Changing a minibinder against a Pseudomonas anti-sigma factor antagonist

Target, the anti-sigma factor antagonist from Pseudomonas: MSPMTYFLNDALVVNLDGELDAKSVHDLRPCFEELADAGKSVVLDMSEVSFIDSSGIGAIVFLYKRLVARQFSVSVIGLRPQPRELFMMLRINKTIACHDNLKAFLGRQAHKVAV

Starting minibinder: PSLEELVEALKEADDEEIFAILVAMLRRLNKVLKKAKKKGDEELEELVEQYIELVTDFMFYYGDDDVDPEENEEYMRKIVEALKEVMKEAEENQ

Folding the sequences together gives this model.
């Protein structure tokens, strides 16, 4: 079960859904390995993700570290209430950029480019 | 359990177990932080903020391909010490 992906500007947008737990993370691992090697920044669209646990957090953190090591970025958009609360509690939003939606993400990029 | 026993448990844990432990620690630390802010206890607030940062930093450090085993163990010891101190503070605040 591969998530839908599409290209926007110079980033890959990955549509995640359902629950990010140990079982789904196992199924997602091949996709995340491909993303880590894709040579592009990644936007994780979590607007359809209802739940995340420590396994899901670990997968996202490992993806972040692998992309940042190659000078690419990871952003997250569309955090629903439970995933948002967990990200904030764990202070992950201080390291991984979080935006309300794709429009907000694009607005931040336009601002950075103008500088 | 002793400091060494807790450190050895972390060293034996797989990736899922370690992240679950770190998440549990951060949940506890955030509860203590909330109480410290409500009481106006600035010294405890600053200490707990440092521990939250330590645990979060370890989450981003652990599992790196370039992880030095000795540095990783030092992080684990610091985290176990922080956990013990937070548990002591929680007992005093109950």
């Amino acid at each position: 079960m591969s998530p839908m992906t599409y290209f926007l500007n110079d980033a890959l947008v990955v549509n995640l859904d359902g629950e990010l737990d140990a079982k789904s993370v196992h199924d997602l691992r091949p996709c995340f390995e491909e993303l880590a090697d894709a040579g592009k920044s990644v936007v994780l669209d979590m607007s359809e993700v209802s739940f995340i646990d420590s396994s899901g957090i670990g997968a996202i953190v490992f993806l972040y570290k692998r992309l940042v090591a190659r000078q690419f970025s990871v952003s997250v958009i569309g955090l629903r209430p439970q995933p948002r609360e967990l990200f904030m509690m764990l202070r992950i939003n201080k390291t991984i950029a979080c935006h309300d939606n794709l429009k907000a993400f694009l607005g931040r990029q336009a601002h950075k480019v103008a500088v | 359990p002793s400091l060494e026993e807790l450190v050895e448990a972390l060293k034996e844990a797989d990736d899922e177990e370690i992240f679950a432990i770190l998440v549990a620690m951060l949940r506890r630390l955030n509860k203590v932080l909330k109480k410290a802010k409500k009481k106006g206890d600035e010294e405890l607030e600053e200490l707990v903020e440092q521990y939250i940062e330590l645990v979060t930093d370890f989450m981003f450090y652990y599992g790196d391909d370039d992880v030095d085993p000795e540095e990783n163990e030092e992080y684990m010891r610091k985290i176990v010490e922080a956990l013990k101190e937070v548990m002591k503070e929680a007992e005093e605040n109950q």

All structures and binding outcomes here are predictions, with no affinity measurements behind them.

1. The first design combined F60M and G63V. The binder's Phe60, in helix 3, lay against target Val61, Tyr64, Ile92, Thr95 and Ile96, with a backbone hydrogen bond to Lys65, which loop residue Gly63 grazed. The predicted verdict on binding: much worse. No reliable pose emerged, so contacts offered no explanation, though valine may have restricted a loop that needed glycine's flexibility.

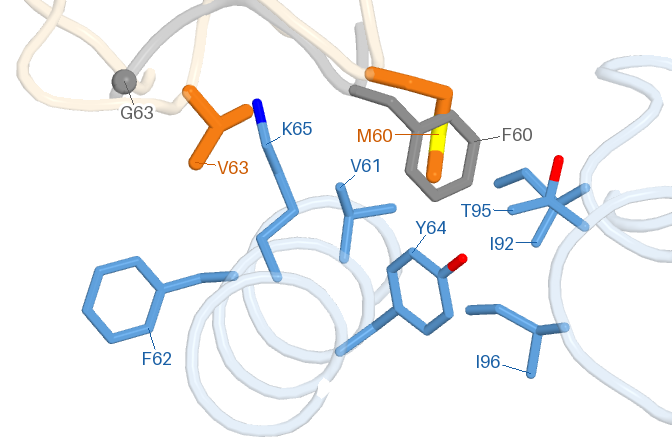
F60M and G63V near target Val61, Tyr64, Lys65 and Ile92, with old side chains gray, new ones orange and target residues blue. Each close-up shows one of several predicted models, with close polar atoms joined by dashes; the text follows the consensus of the predictions, so the two can differ.

2. Next came E16M in helix 2, where Glu16 brushed target Ala22 and Ser55, and I52V in helix 3, where Ile52 rested on target Arg91. This binder was predicted to underperform the incumbent, still the starting design. Met16 reached target Ser55 and Gly58, and Val52 stayed on Arg91. Binder Asn30 gained a hydrogen bond to Arg91, but Thr56 lost its bond to the target's Leu90 backbone, perhaps the costlier event.

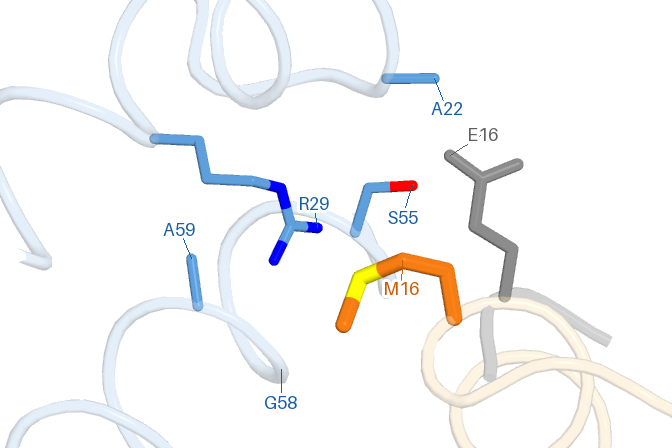
E16M beside target Ala22, Ser55 and Gly58.

3. F60M returned, now with L26M in helix 2. Phe60 covered the target patch around Val61 and Tyr64, while Leu26 touched only target Leu90. Taking on both brought a predicted improvement in binding, making this the incumbent. Met26 spanned target Met89 and Leu90, plausibly through its longer reach, and Met60 kept the patch except Ile92. Binder Asn30 bonded to target Arg91, and the Met59 backbone to target Lys65. Methionine was evidently acceptable at 60, casting suspicion on G63V in the first design.

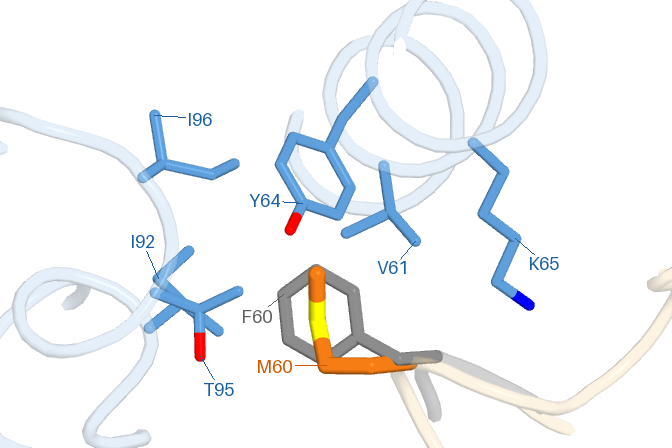
F60M among target Val61, Tyr64, Ile92, Thr95 and Ile96.

4. I18L and F19M changed neighbors in helix 2. Ile18 had no lasting target contact, whereas Phe19 sat on target Ile57, Gly58 and Val61. The computed verdict: binding improved, and both changes joined the incumbent. Leu18 stayed clear of the target, Met19 added target Ser54, and binder Met60 now reached target Ile92. A flexible chain may have fitted this helical surface better than a rigid ring, although neither change was tried alone.

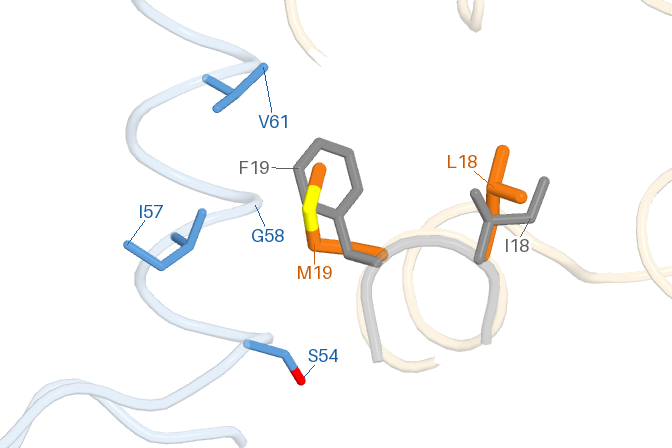
F19M and I18L, with target Ser54, Ile57, Gly58 and Val61.

5. E49D and M59Q both lay in helix 3. Glu49 formed a salt bridge with target Arg91, and Met59 bonded through its backbone to target Lys65. The resulting binder fell far below the incumbent in predicted binding. The shorter Asp49 lost the bridge. Gln59 bonded to the target's Leu90 backbone while binder Thr56 lost that same partner, suggesting competition, and binder Met60 left target Ile92.

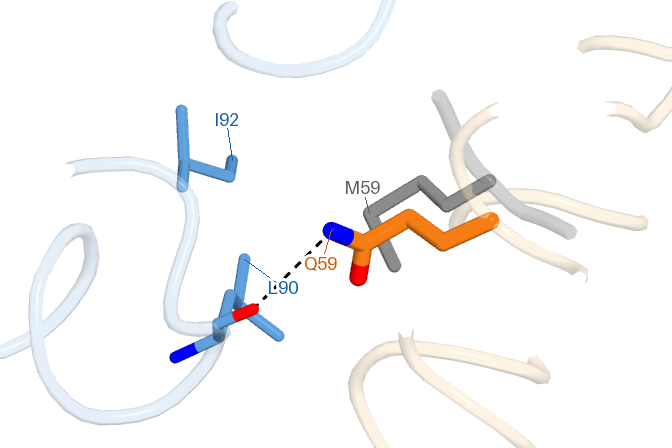
M59Q near target Leu90 and Ile92.

6. M59Q was then paired with N30M. Besides Met59's link to target Lys65, this involved Asn30 in helix 2, which lay against target Met89 and hydrogen-bonded to both its backbone and Arg91. Adopting the pair meant a large predicted loss of binding. Met30 still touched Met89 but could make neither bond. Gln59 again took over Thr56's bond, and binder Met60 lost target Ile92 and Ile96, so either change could have hurt.

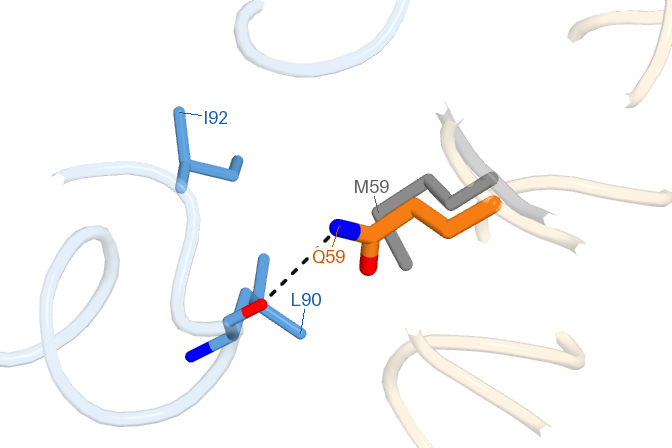
M59Q alongside target Leu90 and Ile92.

7. V23F replaced a helix 2 valine nestled against target Ser54 and Leu90, and Y61I a helix 3 tyrosine that skimmed target Tyr64, Lys65 and Thr95. The modelled verdict on binding: sharply worse. Phe23 met target Asp53, Ser54 and Leu86 but left Leu90, possibly being too large for the valine's place. Ile61 only grazed Lys65.

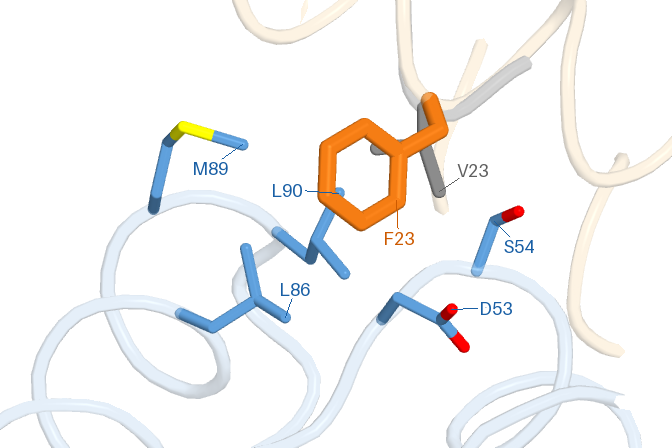
V23F among target Asp53, Ser54, Leu86 and Leu90.

8. M26L restored leucine where Met26 spanned target Met89 and Leu90, and M59E put a charge on the residue whose backbone held target Lys65. This binder was predicted to trail the incumbent badly. Leu26 touched only Leu90. Glu59 kept the backbone bond, but binder Asn30, Thr56 and Met60 lost their links to target Arg91, Leu90 and Ile92, respectively. A carboxylate probably suited these nonpolar surroundings poorly.

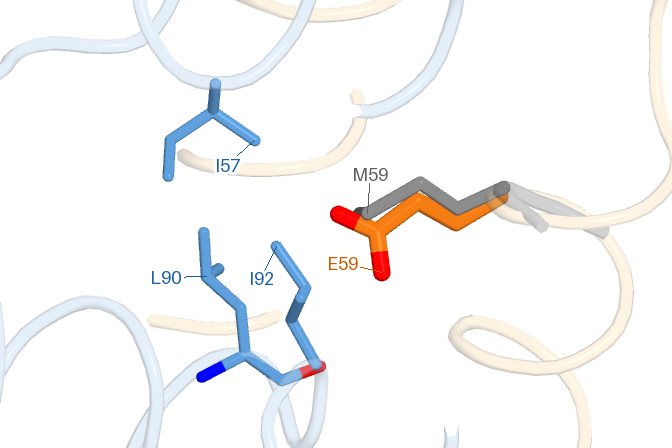
M59E near target Ile57, Leu90 and Ile92.

9. M59I changed the same partner of target Lys65, while E89M replaced a helix 4 glutamate away from the target. Taking on both left predicted binding about the same, and the incumbent stayed. Ile59 kept the backbone bond and binder Met89 made no steady contact, although binder Asn30 let go of target Arg91. Set against glutamine and glutamate, isoleucine suggested that position 59 preferred a hydrophobic side chain.

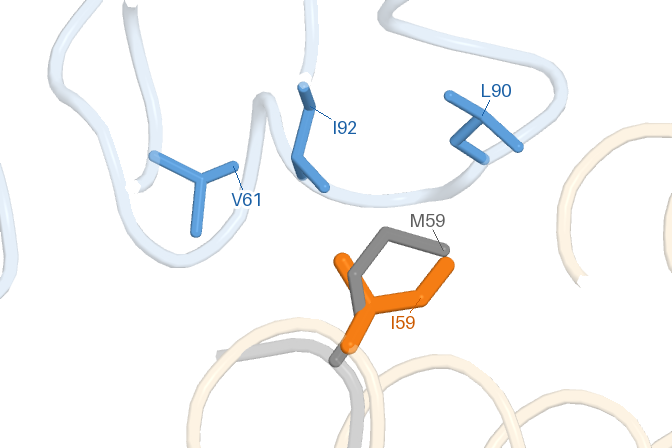
M59I near target Val61, Leu90 and Ile92.

10. R27A trimmed a helix 2 arginine lying on target Met89, and I52Y enlarged the isoleucine on target Arg91. The predicted verdict: binding worsened greatly. Both new residues kept those partners, but binder Met26 lost target Met89 and binder Asn30 lost both hydrogen bonds. The bulky tyrosine may have crowded this region, or alanine may have supported it too little.

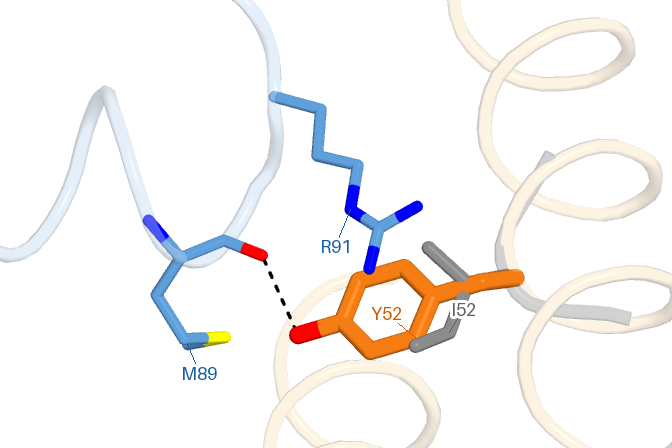
I52Y beside target Met89 and Arg91.

11. M19I and R27M altered Met19, which covered target Ser54, Ile57, Gly58 and Val61, and Arg27, on target Met89. The binder carrying them was computed to fall well short of the incumbent. Ile19 lay on target Gly58, Val61, Phe62 and Lys65, and Met27 on Ser54. Binder Asp15 and Glu16 also met target Phe62, while Val23 and Met26 left target Leu90 and Met89. Helix 2 had apparently slid, trading away better contacts.

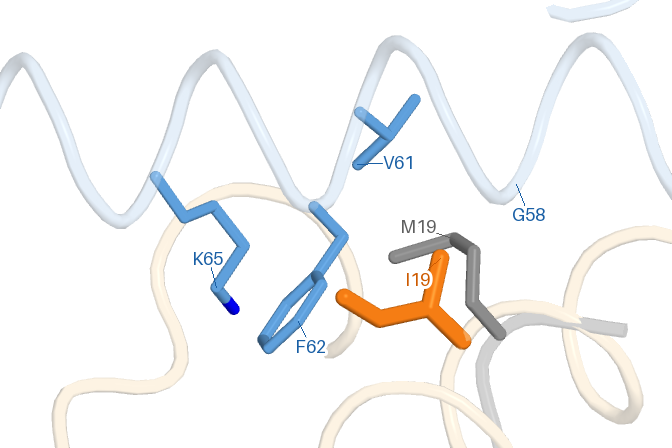
M19I with target Gly58, Val61, Phe62 and Lys65, the old binder overlaid on the new pose.

12. A20L enlarged a helix 2 alanine that brushed target Ser54, and N30L replaced the asparagine bonded to target Met89 and Arg91. The expected result was a large loss of binding. The pose shifted: Leu20 had no stable contact, Leu30 lay on target Leu86, Met89 and Leu90, and binder Met19, Val23 and Met26 each lost a partner. New hydrophobic packing seemingly could not replace the positioning that hydrogen bonds supplied.

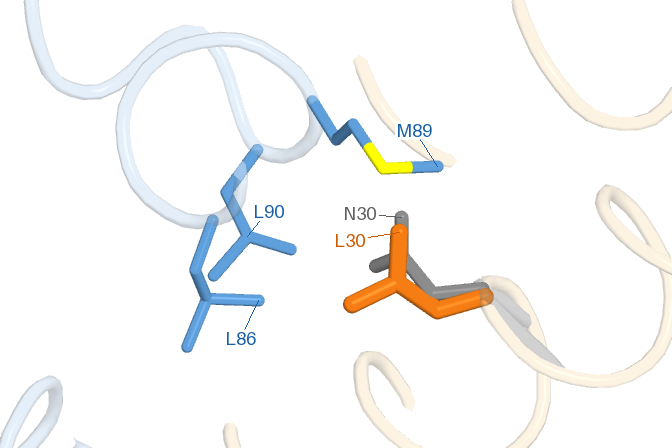
N30L with target Leu86, Met89 and Leu90, the old binder overlaid on the new pose.

13. A20V and L33A changed helix 2 residues that only skimmed target Ser54 and Arg91, respectively. The modelled verdict: binding held steady, and the incumbent remained. Val20 still brushed Ser54, and Ala33 made no lasting contact. Binder Met26 and Met60 lost target Met89 and Ile92 at no clear cost. Both changed positions were probably too peripheral for these changes to matter.

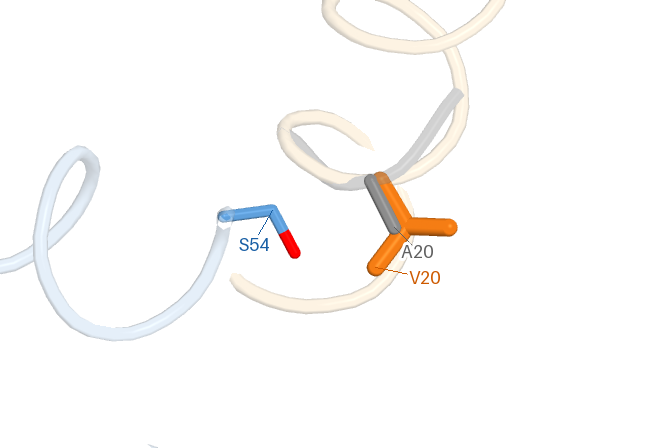
A20V beside target Ser54.

14. M59D and Y61L replaced Met59, with its backbone bond to target Lys65, and Tyr61, lightly touching target Tyr64, Lys65 and Thr95. This binder was predicted to underperform the incumbent by a wide margin. Asp59 kept the bond, but Leu61 lost contact, and binder Asn30, Thr56 and Met60 each shed an interaction. Like the other polar residues at 59, aspartate coincided with loss of Thr56's bond to target Leu90.

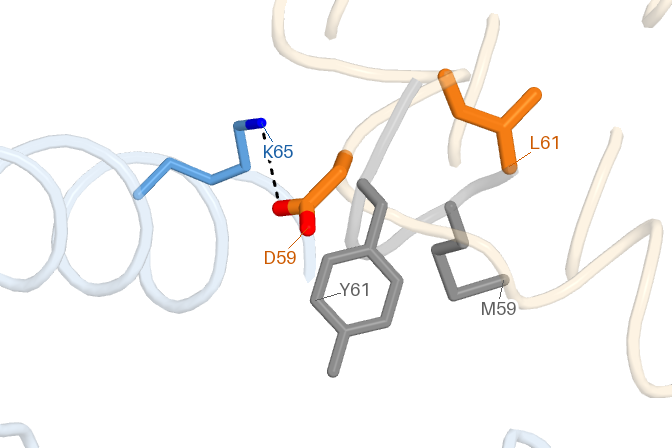
M59D and Y61L with target Lys65, the old binder overlaid on the new pose.

15. R27Q and E49L removed two charges, from Arg27 on target Met89 and from Glu49, bridged to target Arg91. Together they produced essentially no change in predicted binding and were not kept. Gln27 still rested on Met89, while Leu49 merely grazed Arg91. The salt bridge thus looked dispensable, pointing toward M59Q as the larger problem in design 5.

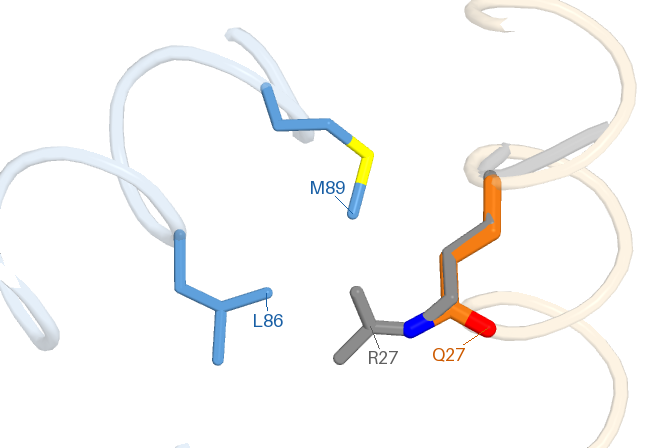
R27Q near target Leu86 and Met89.

16. M60N and Y61W changed Met60, set among target Val61, Tyr64, Ile92, Thr95 and Ile96, and Tyr61 at that patch's edge. The computed verdict on binding: far worse. Asn60 made only a hydrogen bond to Thr95, Trp61 brushed Lys65, and binder Thr56 lost its bond to target Leu90. One polar link was probably a poor exchange for covering a hydrophobic surface.

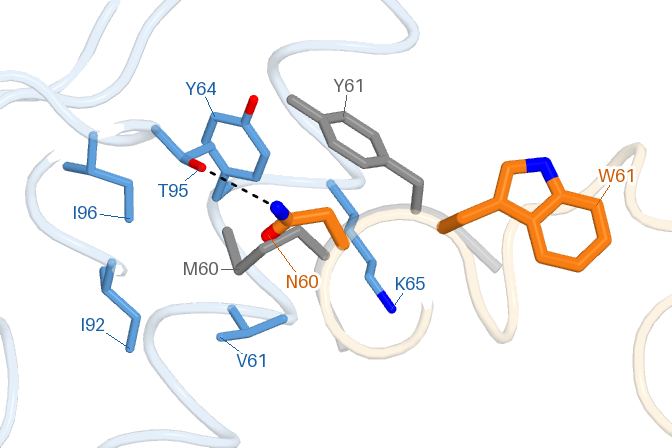
M60N and Y61W near target Val61, Tyr64, Lys65, Ile92 and Thr95.

17. V23N and E49Y replaced the valine on target Ser54 and Leu90 and the glutamate paired with target Arg91. Their binder lagged far behind the incumbent in predicted binding. It adopted a different pose, with Asn23 skimming target Gly58 and Ala59, and Tyr49 on target Met89. Since position 49 had tolerated leucine, polarity at 23 was a likely cause, though tyrosine's bulk could have contributed.

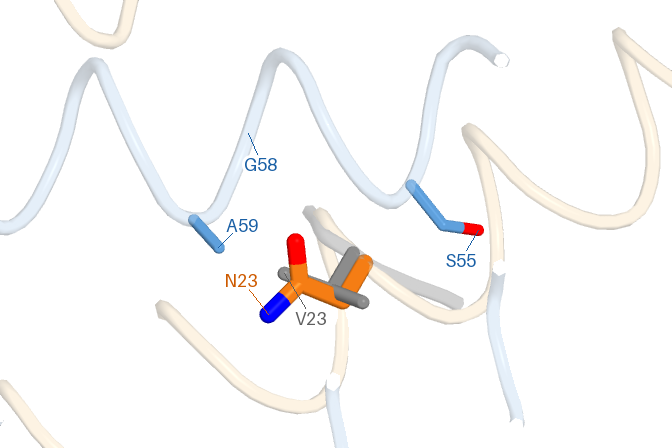
V23N with target Ser55, Gly58 and Ala59, the old binder overlaid on the new pose.

18. E4R reversed a helix 1 charge away from the target, and Y61G removed the ring that skimmed target Tyr64, Lys65 and Thr95. Taking on both gave a predicted loss of binding. Arg4 made no steady contact, and Gly61 only grazed Lys65. The contacts explained little, but glycine may have loosened the helix next to Met60.

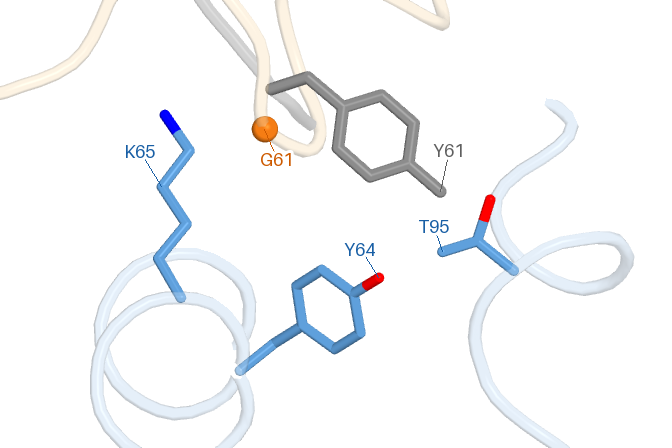
Y61G near target Tyr64, Lys65 and Thr95.

19. E16D shortened a glutamate that now had no steady target contact, and N30F replaced the asparagine bonded to target Met89 and Arg91. The predicted verdict: binding worsened. Asp16 brushed target Arg29, Phe30 lay on Met89 without either hydrogen bond, and binder Met60 left target Ile92. As with methionine and leucine, losing the amide at 30 was a plausible cause.

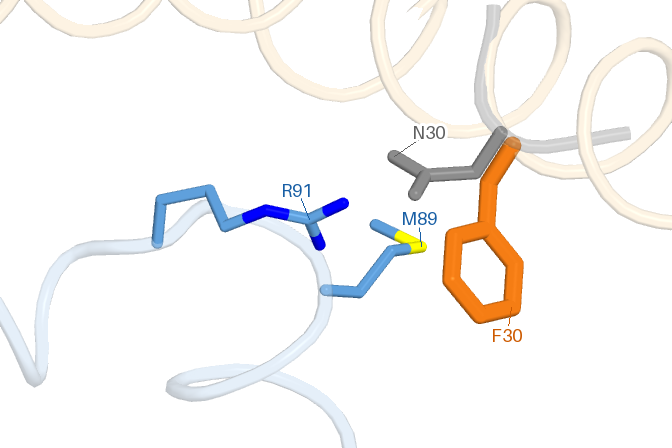
N30F beside target Met89 and Arg91.

The best design was the fourth, carrying I18L, F19M, L26M and F60M. Its modelled interface was confident, and it was predicted to bind far better than the start.

Its sequence: PSLEELVEALKEADDEELMAILVAMMRRLNKVLKKAKKKGDEELEELVEQYIELVTDFMMYYGDDDVDPEENEEYMRKIVEALKEVMKEAEENQ

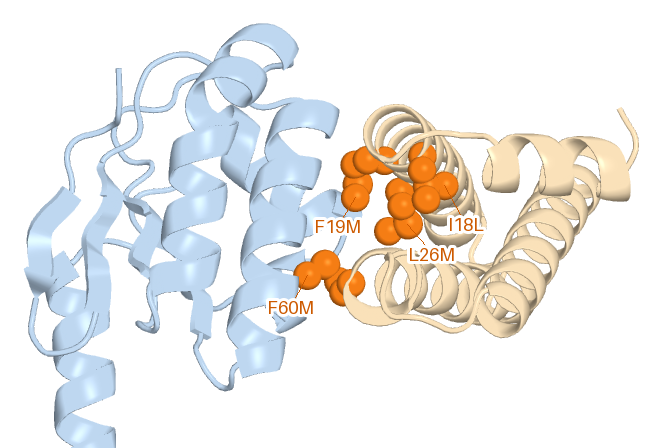
The whole final complex, with the target pale blue, the binder pale orange and side chains differing from the start as orange spheres.

Because changes came in pairs, preferences at single positions remain inferences. The predictions favored flexible hydrophobic side chains at three binder positions: Met19 on target Ser54, Ile57, Gly58 and Val61, Met26 across Met89 and Leu90, and Met60 in the patch from Val61 and Tyr64 to Ile92, Thr95 and Ile96. They also favored compact, nonpolar Val23 against target Leu90, Ile52 against Arg91, and methionine or isoleucine at 59.

The favored polar contacts ran from binder Asn30 and Thr56 to the target backbone at Met89 and Leu90. Binder Asp64 formed a salt bridge with target Lys65 but was never varied, while the charges at 27 and 49 appeared optional. The predictions argued against polar residues at 23, 59 or 60, aromatic bulk at 23 or 52, hydrophobic replacements for Asn30 and, less firmly, changes to Tyr61 or Gly63.